Client: What does the starting design look like on its target, a Streptomyces RICIN domain-containing protein?

Target: MTLTSKIRRLAAAGAATLAVAATSLVGATSASAEVTYPGYKLPNHQTGLCLEASGEGTTAGTAVTQWRCESGSLHQLWYASHNAYGQPILINSYSGLCLDISGASKSAGARLILWHCNNGWNQVWTEQNLAYVNPTTGHAVDVPGGTDVWGTQMIAYPFNGRANQLWGSYPSTGW

Starting binder: DDDDDDSGLTREEKREKRKEFMKEFKEFQKLHKFYMKNYNKMSDEIKKLFEQKFEKVHKKMREVYA

Here is the predicted structure of the unmutated complex.
Amino acid sequence: MTLTSKIRRLAAAGAATLAVAATSLVGATSASAEVTYPGYKLPNHQTGLCLEASGEGTTAGTAVTQWRCESGSLHQLWYASHNAYGQPILINSYSGLCLDISGASKSAGARLILWHCNNGWNQVWTEQNLAYVNPTTGHAVDVPGGTDVWGTQMIAYPFNGRANQLWGSYPSTGW
Amino acid sequence: DDDDDDSGLTREEKREKRKEFMKEFKEFQKLHKFYMKNYNKMSDEIKKLFEQKFEKVHKKMREVYA
């Protein structure tokens, strides 16, 4: 049984016309403002390094690290979406996986990974003045100790507004 | 700025492939929103089929923007 057949069966339980419209590419005009490119880079304001999927990893559990910003590197591109509750999530363009607090840890210094998008509270990231803050914990995406070492894994750490918690968004004009 | 890369495509051909992919990506984003909204009502089998579809979309993105 194909995914399309399962979508049609799921929609038949609710609203088959809506599911057919989704598969027919209806509504493309309003969606163009949401994502014109495959994402945007997130350079850190203290280090100048880009948030990335470590080693171009495509599997759940891939570390989220910082690295030299590289033109054409999809693993350094991110796009926003929303979960079932309308809360913002951040998706890596290379893998389609969500930015995630490992183990759903509430501890300061919990490591950040990529994981399957699952509506978990530990995948919610509200943008606040260039910081990405998890509303359940008050922890931001943070470069530990403000280090400029390439490959350092990002952590979730109490929001403090310092430059190592601030990430610039650029349009992906040359990605 | 070279018109060719590892794919053998000209700059114009790459732009057209990317433009066409972005239409597919916008439809994927609608499908992804549907998946997230219905996640808790899906069996593990259905979730896996969606995840496989999403993997294929991002694999295609990697190929198109290589």

Consultant: It is a two-helix minibinder. Helix 1 touches the target around Val35 and Cys117, while helix 2 reaches the target's Leu3, Pro38 and Ser93 to Gly96. All structures here are computed, and each substitution's effect is inferred from a model rather than measured.

Client: Is the binder's arginine 62 to glycine variant predicted to bind worse than the start?

Consultant: Yes, far worse. Arg62, in helix 2, lies against the target's Leu74 and Tyr94 and hydrogen-bonds to the Tyr94 backbone. Glycine has no side chain to do either, and no reliable pose emerges.

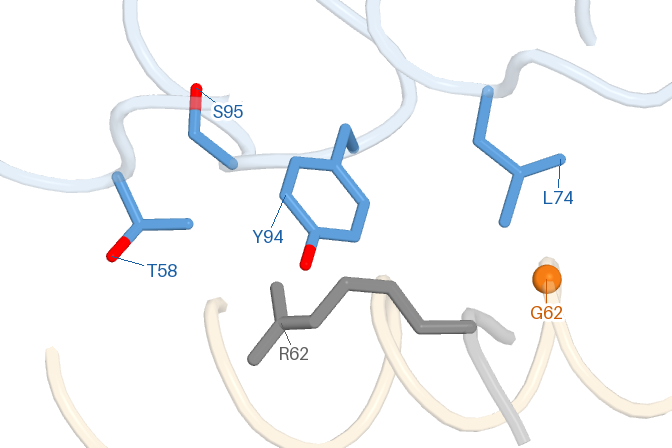
Arginine 62 to glycine near target Leu74 and Tyr94, with the old side chain gray, the new orange and target residues blue. Here and below, any dashes link polar atoms that lie close in one sampled model; the text goes by what most predictions agree on, which may be fewer bonds.

Client: True or false: phenylalanine 50 to threonine with arginine 62 to histidine weakens predicted binding.

Consultant: True, greatly. Phe50, in helix 2, covers the target's hydrophobic Leu3 and Ile7. Both replacements are shorter, and the model cannot place the binder confidently. Either could be responsible.

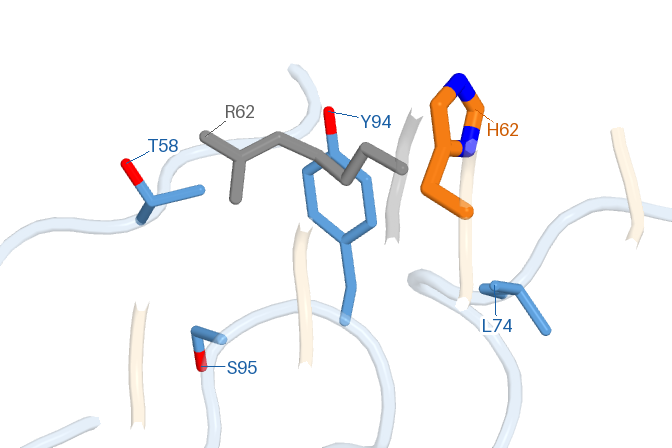
Arginine 62 to histidine near target Leu74 and Tyr94.

Client: Is histidine 58 to alanine with methionine 61 to threonine a predicted improvement?

Consultant: No, a large step backward. In helix 2, His58 hydrogen-bonds to the target's Tyr79, and Met61 meets its Pro38, Leu74 and Ser93. Shrinking both probably strips too much contact, leaving the pose uncertain.

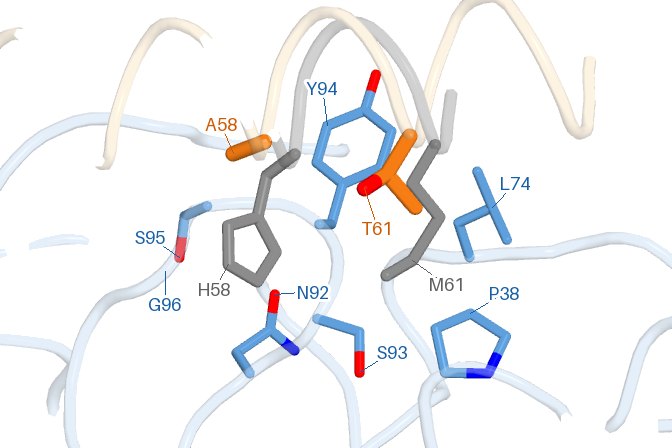
Histidine 58 to alanine and methionine 61 to threonine near target Pro38 and Ser93.

Client: With methionine 36 to leucine and tyrosine 65 to phenylalanine, do we lose predicted affinity?

Consultant: No, we gain a lot, making this the current lead. Leu36, in helix 1, keeps methionine's contacts with the target's Cys117 and Asn119. The binder shifts, and position 65, ending helix 2, trades the target's Leu74 and Trp175 for Val35, Thr36 and Tyr37. A ring without a hydroxyl may settle there more easily, though neither substitution is isolated.

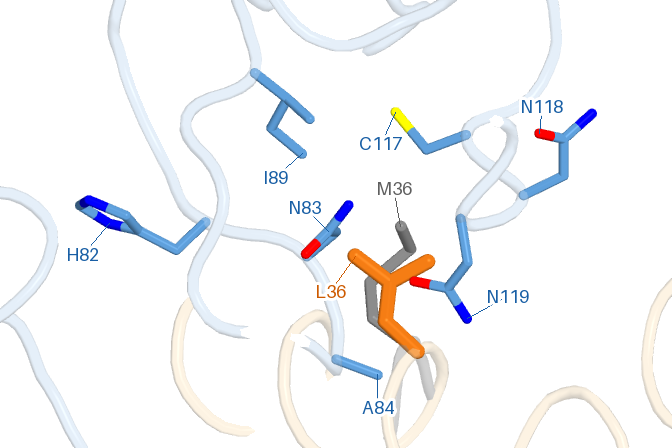
Methionine 36 to leucine near target Cys117 and Asn119, with the old binder overlaid on the new pose.

Client: Does phenylalanine 54 to glutamine make a better binder in the model?

Consultant: Yes, and it becomes the current lead. Phe54, in helix 2, has no consistent partner. In a shifted pose, Gln54 touches the target's Gly96 and hydrogen-bonds to its backbone, so a polar amide seems more useful here.

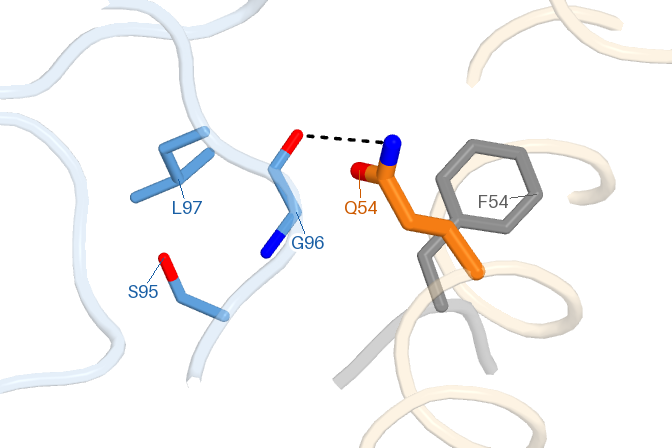
Phenylalanine 54 to glutamine near target Gly96.

Client: Judge glutamate 51 to glutamine with histidine 58 to phenylalanine: does predicted binding drop?

Consultant: No, it climbs, and both carry forward. Position 51, in helix 2, loses its charge but stays against the target's His116. Phe58 covers the same target surface as histidine, Tyr79 and Ser93 to Gly96. Backbone hydrogen bonds from binder positions 54 and 58 disappear, so better hydrophobic packing may compensate, but credit cannot be divided.

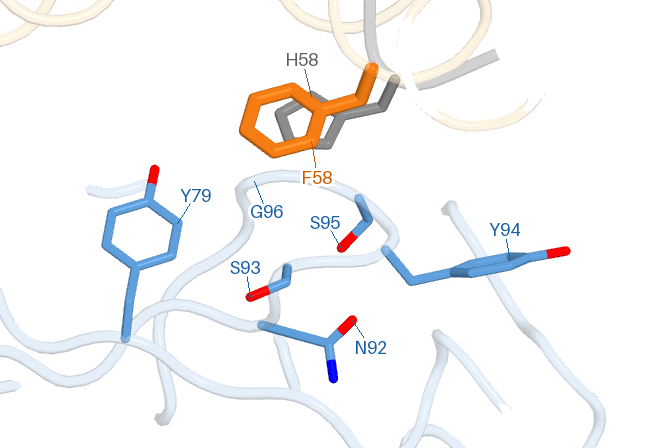
Histidine 58 to phenylalanine near target Tyr79 and Tyr94.

Client: Is leucine 36 to methionine with phenylalanine 65 to tyrosine expected to bind worse than the current lead?

Consultant: Yes, much worse. Met36 keeps leucine's contacts, but the pose moves and Tyr65 leaves the target's Val35 to Tyr37 for Trp175. That suggests position 65 matters more, without proving it.

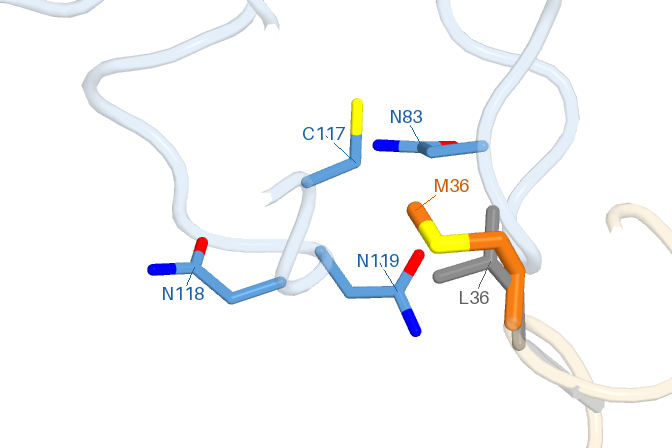
Leucine 36 to methionine near target Cys117 and Asn119, with the old binder overlaid on the new pose.

Client: True or false: phenylalanine 58 to glutamine weakens modelled binding.

Consultant: True, sharply. Gln58 hydrogen-bonds to the target's Ser93 and Tyr94 backbones but loses its Tyr79 as the binder shifts. Those bonds apparently cannot replace a ring's broad packing.

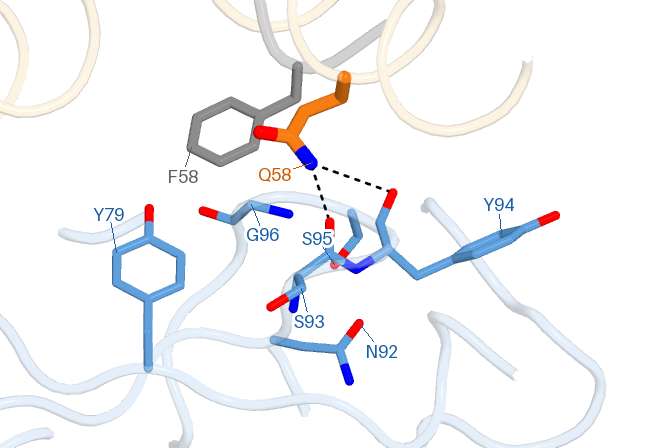
Phenylalanine 58 to glutamine near target Tyr79, Ser93 and Tyr94.

Client: Does the model rate arginine 62 to asparagine an improvement?

Consultant: No, a major setback. Asn62 touches the target's Leu74 and Tyr94, but the bond to the Tyr94 backbone is gone. Arginine's reach probably makes that bond possible.

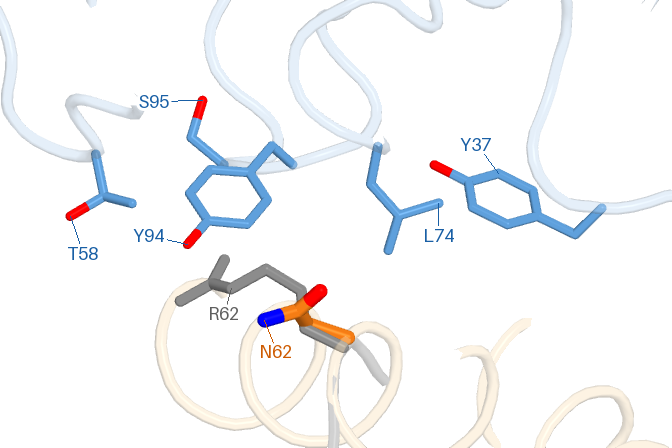
Arginine 62 to asparagine near target Leu74 and Tyr94.

Client: With leucine 36 to valine and methionine 42 to leucine, is affinity expected to fall?

Consultant: Yes, steeply. The pose changes, and Val36 exchanges the target's Cys117 and Asn119 for Ala84, losing its backbone hydrogen bond. Position 42, in the binder's loop, has no stable contact either way, so the shorter valine is the likelier cause.

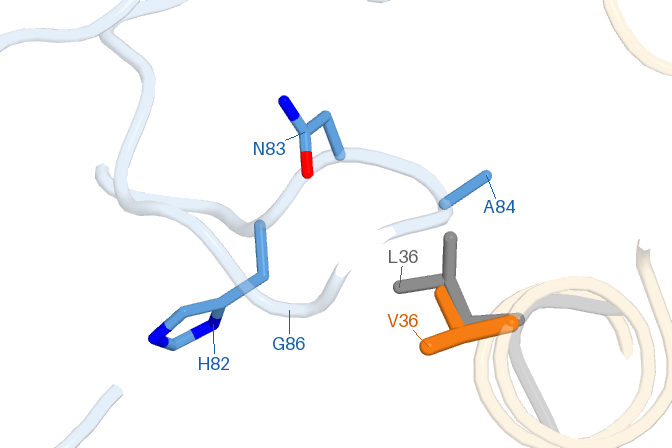
Leucine 36 to valine near target Asn83 and Ala84, with the old binder overlaid on the new pose.

Client: Does lysine 30 to tyrosine with phenylalanine 58 to glutamine improve predicted binding?

Consultant: No, it is far weaker. Position 30, in helix 1, only grazes the target with either residue. Gln58 again gives up the target's Tyr79, echoing its result alone.

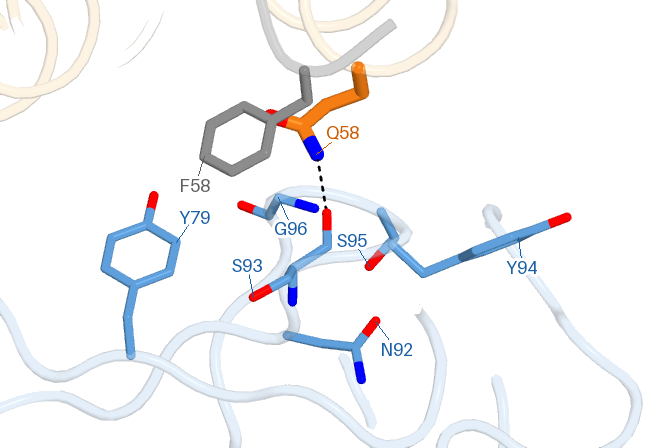
Phenylalanine 58 to glutamine near target Tyr79 and Ser93.

Client: Judge methionine 61 to asparagine with arginine 62 to tyrosine: does modelled binding drop?

Consultant: Yes, heavily. The binder shifts, and polar Asn61 abandons the target's Tyr37 and Pro38. Tyr62 rests on the target's Leu74 and Tyr94 without arginine's backbone bond. Both losses plausibly contribute.

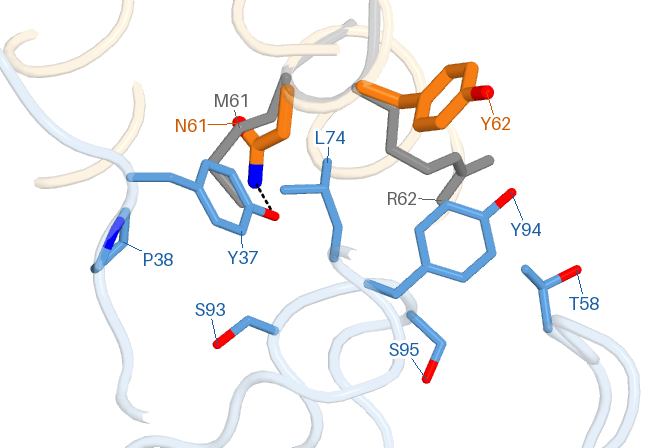
Methionine 61 to asparagine and arginine 62 to tyrosine near target Pro38 and Tyr94.

Client: Is arginine 15 to lysine with phenylalanine 25 to tyrosine a weaker binder in the predictions?

Consultant: Yes, by a wide margin. In helix 1, position 15 loses a marginal touch on the target's Val35. Tyr25 swaps the target's Pro38 for Tyr37 and gains a hydrogen bond to its Tyr79. These contacts do not clearly explain so large a fall.

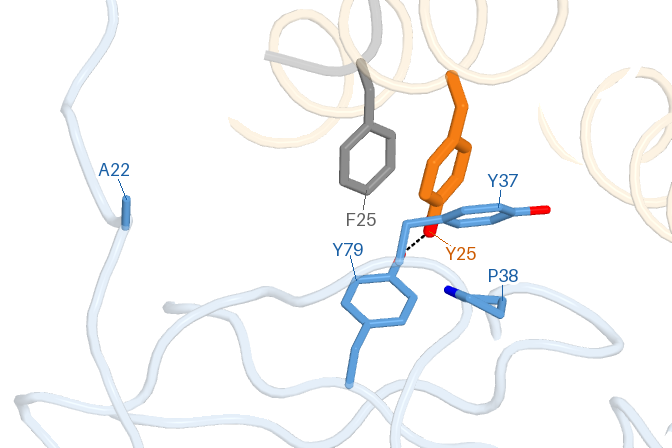
Phenylalanine 25 to tyrosine near target Tyr37, Pro38 and Tyr79.

Client: True or false: methionine 61 to isoleucine lowers expected affinity.

Consultant: True, considerably. Ile61 keeps the target's Tyr37 but loses Pro38. Hydrophobicity alone seems insufficient, and methionine's flexible length may be what spans both.

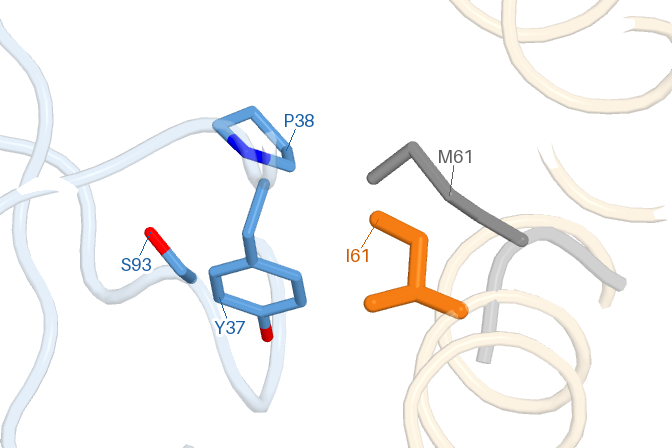
Methionine 61 to isoleucine near target Tyr37 and Pro38.

Client: Is methionine 22 to tyrosine with tyrosine 35 to histidine a predicted step up?

Consultant: No, a big step down. In helix 1, Tyr22 meets the target's Val35 instead of Pro38, and His35 loses tyrosine's faint contact with the target's Cys117. The binder's Phe25 and Met61 also slip off Pro38, so the bulkier residue 22 may disrupt that cluster.

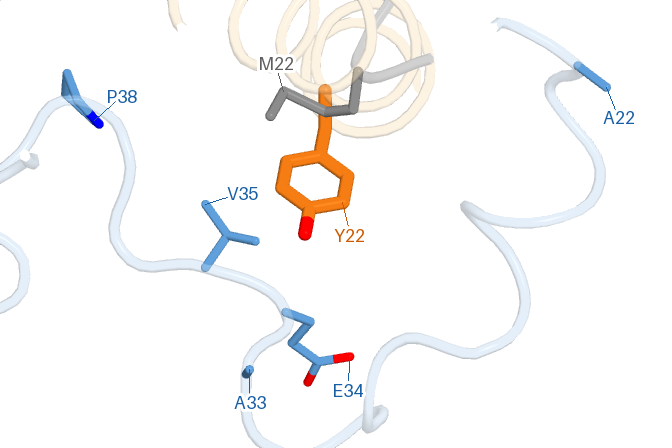
Methionine 22 to tyrosine near target Val35 and Pro38.

Client: Which design comes out best?

Consultant: The one carrying Leu36, Gln51, Gln54, Phe58 and Phe65. It has a confidently modelled interface and is predicted to bind far better than the start.

Final binder: DDDDDDSGLTREEKREKRKEFMKEFKEFQKLHKFYLKNYNKMSDEIKKLFQQKQEKVFKKMREVFA

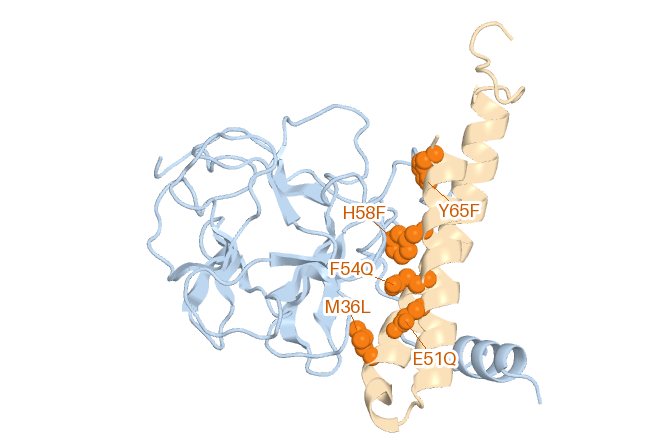
The final complex, with the target pale blue, the binder pale orange and side chains that differ from the start as orange spheres.

Client: So what does this target want from a binder?

Consultant: The predictions favor Phe58 across the target's Tyr79 and Ser93 to Gly96, Arg62 bonding to its Tyr94 backbone, and polar Gln54 beside its Gly96. They favor hydrophobic cover for the target's Val35 to Pro38, supplied by Met61 and, on evidence from paired substitutions, Met22, Phe25 and Phe65. Leu36 appears to suit the target's Cys117 and Asn119. They disfavor losing the ring at 58, shortening 61 or replacing Arg62 and, less certainly, valine at 36 or tyrosine at 22, 25 or 65.